# Mutations in a nanobody modelled against mono-oxygenase ydhR

Target, mono-oxygenase ydhR from Actinomycetes (possibly a single domain): MYLQFVLWDLSKSDVSVEDLRGYLRDYAVEAYSRLPGMRLKMWFANPERQVWGAVYLWDGAEYMDGPARVSRAVRLIGYPPTSVSVFEVEAVAEGDSAYENLTALGRAFT

Starting nanobody (VHH): QVQLQESGGGLVQAGGSLRLSCAASGSLISLYSMGWYRQAPGKQRELVAHSYYGVVTKYADSVKGRFTISRDNAKNTVYLQMNSLKPEDTAVYYCNARAGGYGDEPEDYWGQGTQVTVSS

The site combines target strands (Tyr2, Val6, Trp8, Tyr56, Val84, Val86), helical residues (Ala61, Asp65, Val74) and loops (Ser71, Pro81). The binder's CDR1 and CDR2 lie mainly against the strands. In its CDR3, Tyr102 sits among hydrophobic target side chains and Arg98 forms a salt bridge with target Asp65.

The structures and binding effects described here, however plausible, are computed and have not been measured. Numbering is sequential along each chain, without an antibody scheme. Each variant is built on and compared with the current lead, the best design so far. Mutations always refer to the binder.

## Ser33Lys + Val55Met

The Ser33Lys + Val55Met variant is predicted to bind far more weakly than the starting design. Beforehand, Ser33 in CDR1 grazes target Asp65, and Val55 in CDR2 rests against target Tyr2, Val86 and Glu88. The variant yields no reliable pose. Longer side chains may crowd these positions, but neither mutation can be singled out.

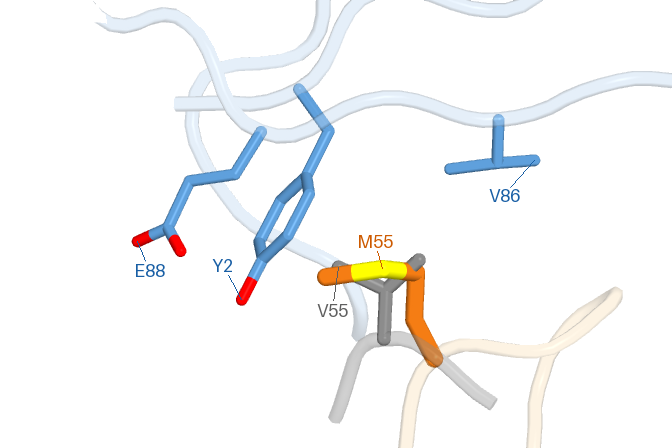
Val55Met beside target Tyr2, Val86 and Glu88, with the old side chain gray, the new one orange and target residues blue. In every panel, a dashed line is a polar contact in that particular model; a bond that most other predictions lack is treated as absent in the text.

## Arg98Thr

For Arg98Thr, the computed call is binding much weakened relative to the current lead. Threonine still touches target Asp65, but it is short and uncharged, and the salt bridge disappears. That loss probably matters in this design, where CDR3 supplies the acid's charged partner.

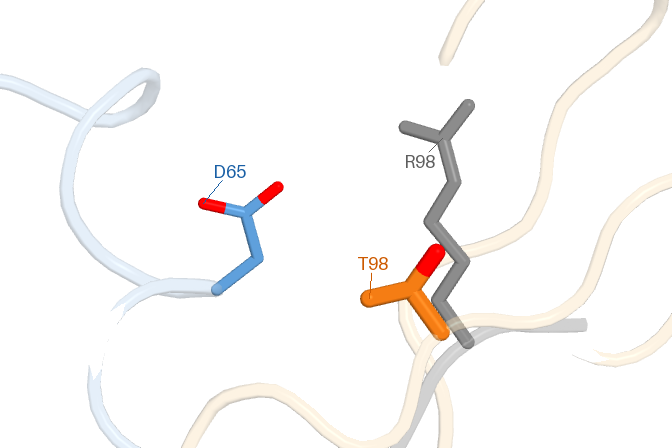
Arg98Thr beside target Asp65.

## Gly101Ala

Introducing Gly101Ala is expected to raise binding. Glycine offers a backbone hydrogen bond to target Tyr56. Alanine instead packs against target Tyr56 and Trp58, while its backbone bonds to Tyr32 and the main chain of Met64. Binder Gly100 also gains a backbone bond to target Arg69, although binder Glu107 leaves target Ala68. The methyl group plausibly fills a small aromatic-lined space and steadies CDR3. This variant becomes the current lead.

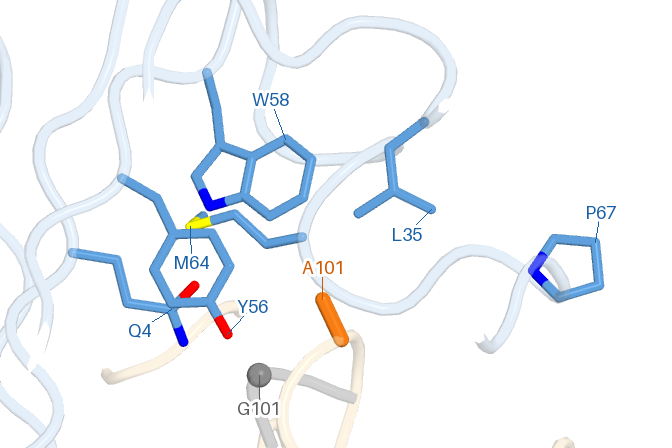
Gly101Ala among target residues including Tyr56, Trp58 and Met64.

## Gly100Leu

With Gly100Leu, modelled binding deteriorates sharply. Leucine meets target Met64 and Asp65, but the backbone bond to Arg69 is lost. Binder Ser33 and Tyr52 also let go of target Asp65, and binder Ala101 leaves target Trp58. A side chain here seems to displace its neighbours from useful contacts.

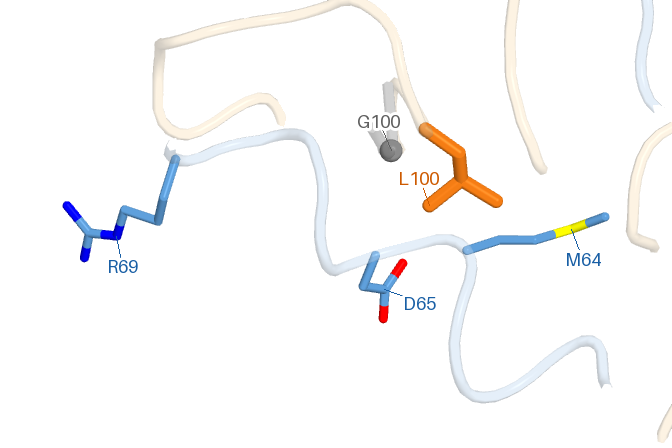
Gly100Leu with target Met64, Asp65 and Arg69.

## Tyr53Ala + Val56Pro

The predicted effect of Tyr53Ala + Val56Pro on affinity is strongly detrimental. In the current lead, these CDR2 residues cover target Val84 and Val86, and Tyr2 and Ala61, respectively. No dependable complex emerges for the variant. Alanine removes an aromatic ring and proline constrains the backbone, so either could be responsible.

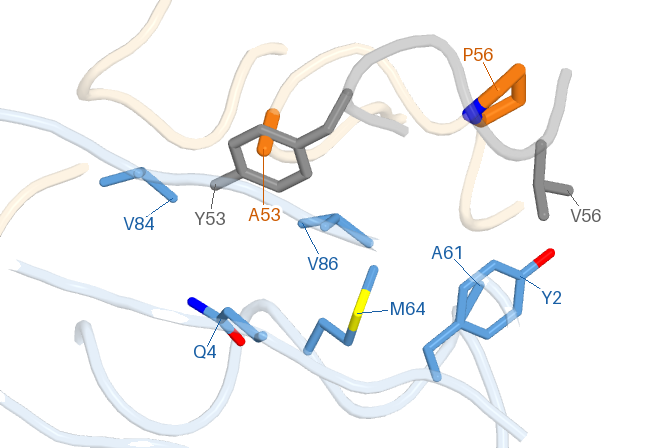
Tyr53Ala + Val56Pro near target Tyr2, Ala61, Val84 and Val86.

## Ser33Tyr + Pro106Trp

In the models, Ser33Tyr + Pro106Trp appears to compromise binding severely. The current lead has Ser33 hydrogen-bonded to target Asp65 and CDR3's Pro106 against target Arg69. With aromatics at both positions, the binder cannot be placed with confidence. Excess bulk is a reasonable guess, though its source is unresolved.

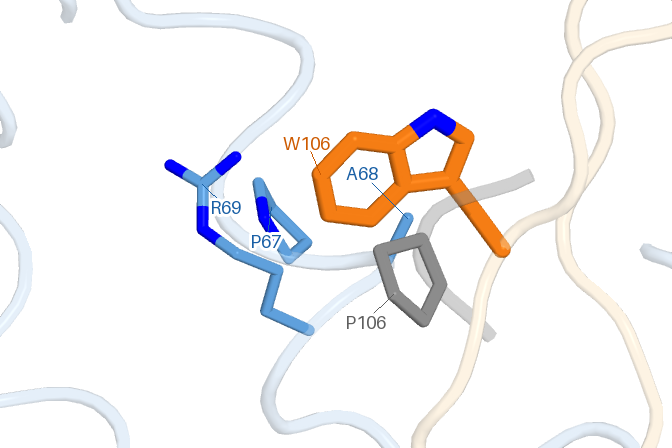
Pro106Trp near target Pro67, Ala68 and Arg69.

## Ala101Leu

The Ala101Leu variant is predicted to bind more weakly than the current lead. Leucine keeps the backbone bonds and the Trp58 contact, and trades target Tyr56 for Met64, Asp65, Gly66 and Arg69. Further along CDR3, Asp104 loses contacts with target Arg72 and Arg75, and Glu105 its bond to target Arg69. Accommodating leucine may shift the rest of the loop.

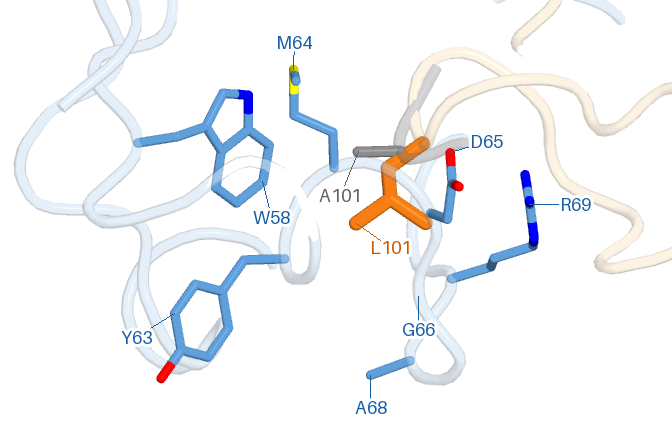
Ala101Leu among target residues including Trp58, Met64 and Arg69.

## Ser30Phe

For Ser30Phe, the computed call is binding essentially unchanged. Serine in CDR1 only brushes target Val84, whereas phenylalanine lies along Thr82, Ser83 and Val84. Binder Leu31, however, gives up target Ser83 and Val84 for Pro80. The ring seems to take over surface already covered, and the mutation is not retained.

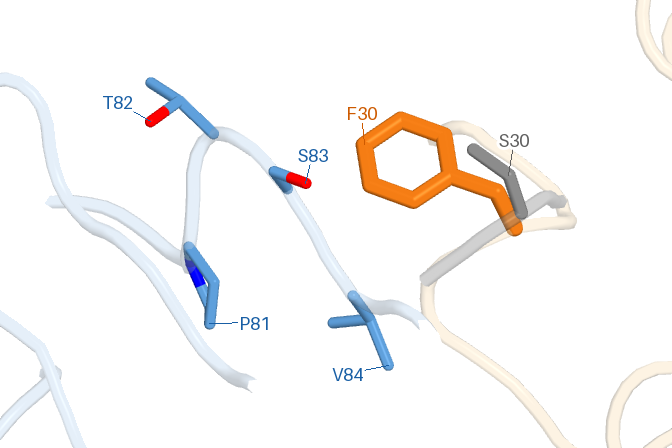
Ser30Phe alongside target Pro81, Thr82, Ser83 and Val84.

## Gly103Ala

Introducing Gly103Ala is expected to strengthen binding. Like glycine, alanine only skims target Arg69 and Ser71, adding a faint contact with Val74. The clearer changes are nearby: binder Ala99 gains a backbone bond to target Arg69, and binder Asp104 now packs against and hydrogen-bonds to target Ser71. Alanine may restrict CDR3 to a shape that suits this target loop. It joins Ala101 in the current lead.

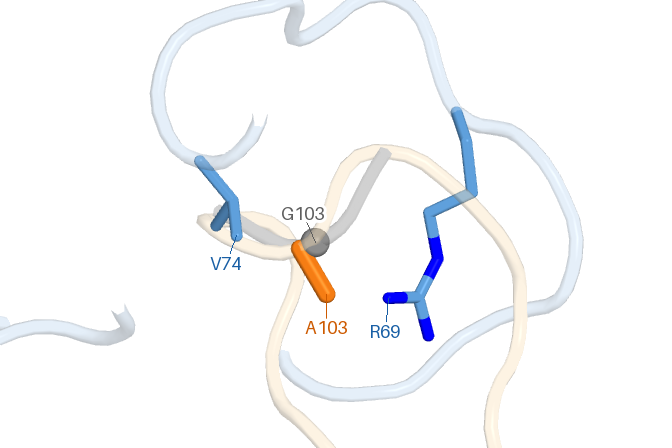
Gly103Ala near target Arg69 and Val74.

## Leu28Ile

With Leu28Ile, modelled binding holds steady. Leucine at this CDR1 position has no persistent target contact, and isoleucine just reaches target Thr82. A conservative exchange at the rim probably has little to gain or lose. The current lead keeps leucine.

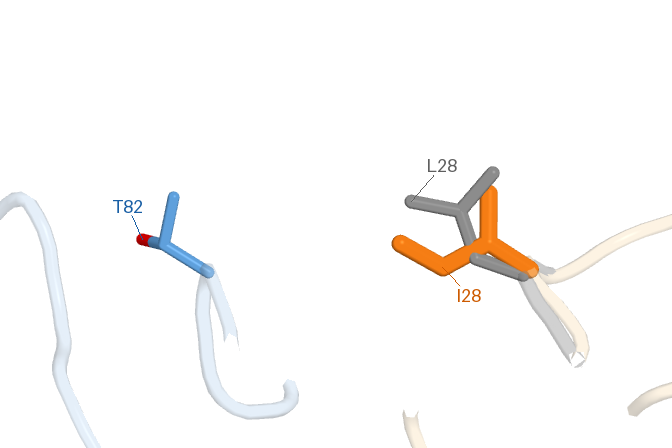
Leu28Ile near target Thr82.

## Asp104Ile

The predicted effect of Asp104Ile on affinity is detrimental. Aspartate hydrogen-bonds to target Ser71 and to the backbone of Ala73, Val74 and Arg75, and forms a salt bridge with Arg75. Isoleucine retains only packing against Val74 and Arg75. A carboxylate is well suited to backbone amides at the start of a helix, and a hydrocarbon side chain presumably leaves them unsatisfied.

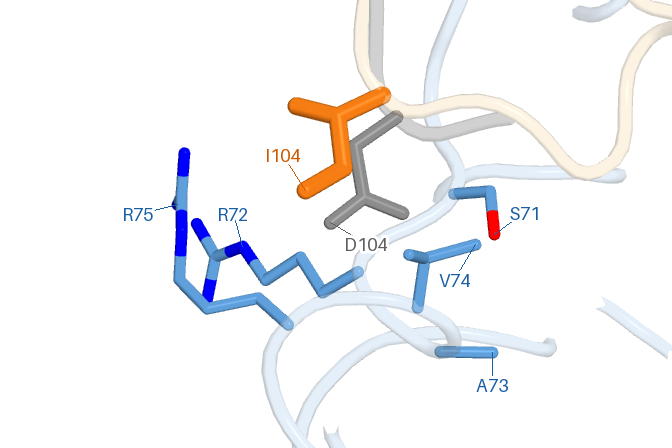
Asp104Ile beside the target segment from Ser71 to Arg75.

## Gly100Phe

In the models, Gly100Phe appears to compromise binding greatly. The ring lies against target Asp65 and Arg69, replacing glycine's backbone bond to Arg69. Binder Tyr52 gains a bond to target Asp65, but the binder's Ser33, Ala99 and Ala101 lose theirs to target Asp65, Arg69 and Met64, respectively. As with leucine, added bulk seems to disrupt the surrounding network.

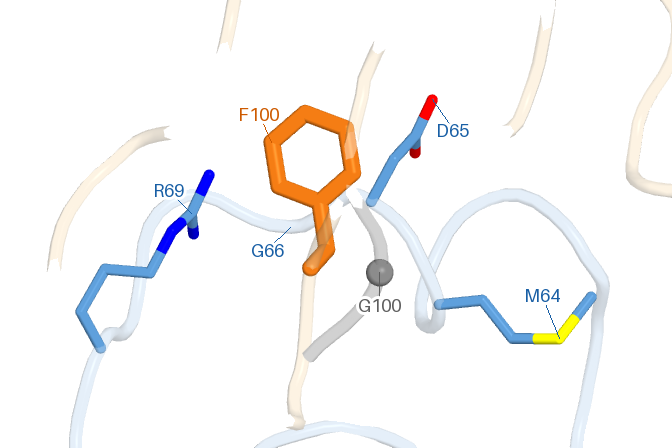
Gly100Phe with target Met64, Asp65, Gly66 and Arg69.

## Gly100Asp + Tyr102Asn

The Gly100Asp + Tyr102Asn variant is predicted to bind far more weakly than the current lead. Asp100 bonds to target Gln4 instead of Arg69. Asn102 touches target Val6 and Trp8 and bonds to Tyr56, but lacks tyrosine's contacts with Pro81, Val84 and Ser71. Losing the glycine and putting a small polar group in a hydrophobic pocket could both contribute.

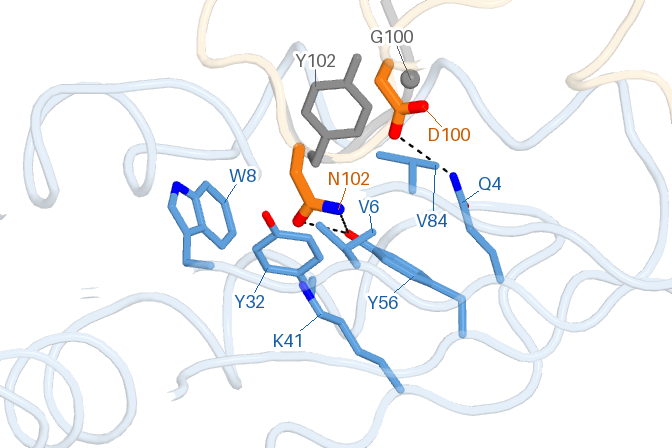
Gly100Asp + Tyr102Asn among target residues including Gln4, Val6, Trp8 and Tyr56.

## Ala101Leu with Ala103 present

For Ala101Leu on the lead that now carries Ala103, the computed call is weakened binding. Leucine preserves alanine's contacts with target Trp58 and Met64 and spreads to others, including Leu35, Asp65 and Arg69. Meanwhile, binder Tyr102 leaves target Val6, and binder Asp104 loses its bond to target Ser71. In both backgrounds, extra local packing seems to cost contacts elsewhere in CDR3.

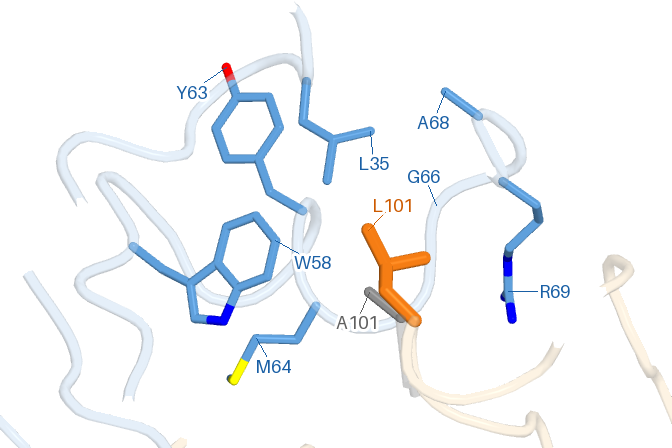
Ala101Leu among target residues including Leu35, Trp58, Met64 and Arg69.

## Arg98Pro + Ala99Pro

Introducing Arg98Pro + Ala99Pro is expected to lower binding. Pro99 keeps the backbone bond to target Arg69, while Pro98 touches target Asp65 without a salt bridge. Binder His50 gains a bond to that acid, possibly compensating in part, but binder Asp104 loses its bond to target Ser71. The effects of lost charge and a stiffer backbone cannot be separated.

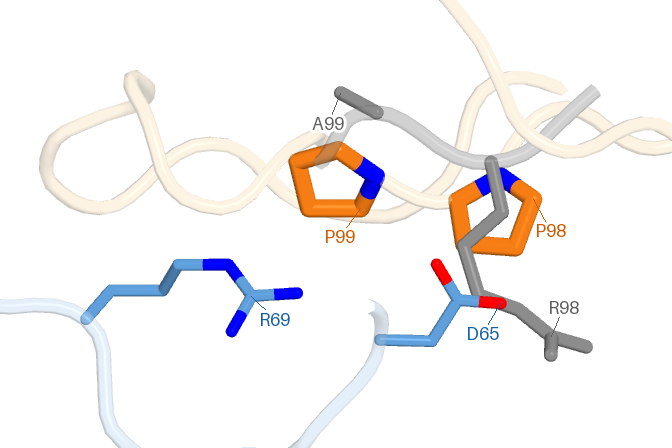
Arg98Pro + Ala99Pro with target Asp65 and Arg69.

## Thr57Ser + Tyr102Trp

With Thr57Ser + Tyr102Trp, modelled binding improves. Position 57 in CDR2 makes no lasting target contact as either residue. Tryptophan keeps tyrosine's contacts with target Val6 and Pro81 and its backbone bond to Ser71, while exchanging Val84 for Val74 and Pro80. Binder His50 also gains a bond to target Asp65. The larger ring may fill the hydrophobic pocket better, although no variant isolates its effect. Both mutations enter the current lead.

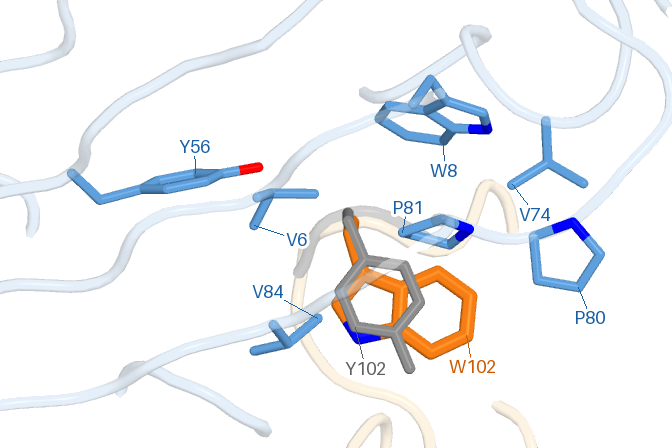
Tyr102Trp among target residues including Val6, Val74, Pro80 and Pro81.

## Pro106Ser

The predicted effect of Pro106Ser on affinity is negligible. Serine rests against target Arg69 as proline does, suggesting that this contact does not require proline's rigid ring. The current lead keeps proline.

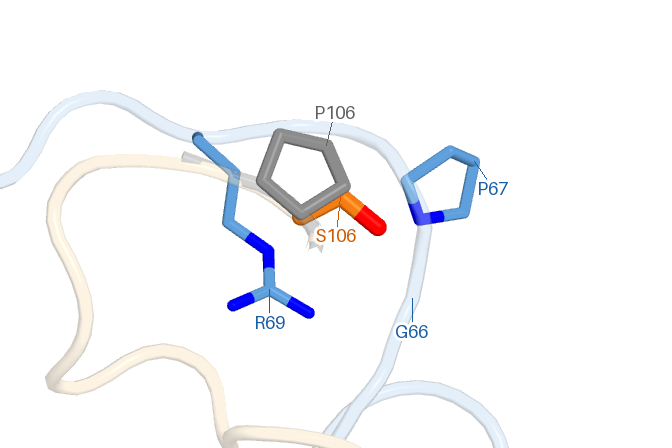
Pro106Ser near target Gly66, Pro67 and Arg69.

## Ser33Asp + Asp104Leu

In the models, Ser33Asp + Asp104Leu appears to compromise binding severely. The current lead uses Ser33 to bond with target Asp65, and Asp104 to engage the target from Ser71 to Arg75. The variant has no trustworthy pose. Asp33 could repel the target's acid, and leucine cannot make aspartate's side-chain bonds, but their separate costs are unknown.

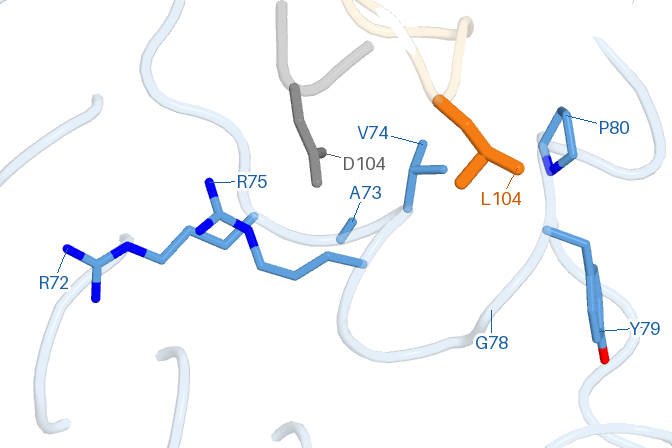
Asp104Leu, with the variant laid onto the earlier design's pose, near target residues including Arg72, Val74 and Arg75.

## Final design

The best design carries Thr57Ser + Gly101Ala + Tyr102Trp + Gly103Ala. It is predicted to bind far better than the starting nanobody, with a confidently modelled interface.

Final sequence: QVQLQESGGGLVQAGGSLRLSCAASGSLISLYSMGWYRQAPGKQRELVAHSYYGVVSKYADSVKGRFTISRDNAKNTVYLQMNSLKPEDTAVYYCNARAGAWADEPEDYWGQGTQVTVSS

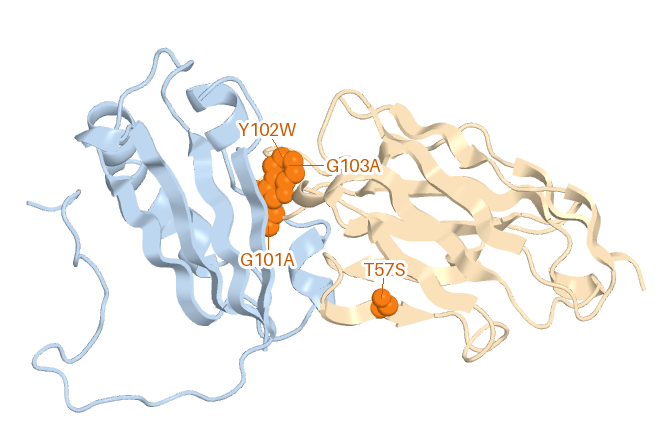
The whole final complex, with the target pale blue, the binder pale orange and side chains that differ from the start as orange spheres.

## What the predictions favor

The predictions favor a closely fitted CDR3. Binder position 100 does best as glycine, with its backbone bonded to target Arg69. Position 101 prefers alanine, beside target Trp58, to either glycine or leucine, and alanine also suits position 103. Position 102 appears to want a large aromatic among target Val6, Val74, Pro80 and Pro81, with tryptophan supported only alongside Ser57. Position 104 favors aspartate, which engages target Ser71, Arg75 and the helix backbone.

Target Asp65 is best served by polar partners: binder Ser33 and His50 bond to it in the final model. Binder Arg98 is worth retaining, although that model shows packing against Asp65 without the earlier salt bridge. Binder Leu31, Tyr53, Val55 and Val56 provide hydrophobic cover for the target strands, and Tyr52 lies along the helix bearing Asp65, though none is tested alone.

The changes to avoid are bulk at binder positions 100 and 101, aliphatic residues at 104, and loss of Arg98. Large or charged residues at 33 are suspect, on evidence from paired mutations only. Positions 28, 30 and 106 tolerate the single substitutions tried, without predicted gain. Throughout, new packing is a poor trade when it displaces the hydrogen bonds around it.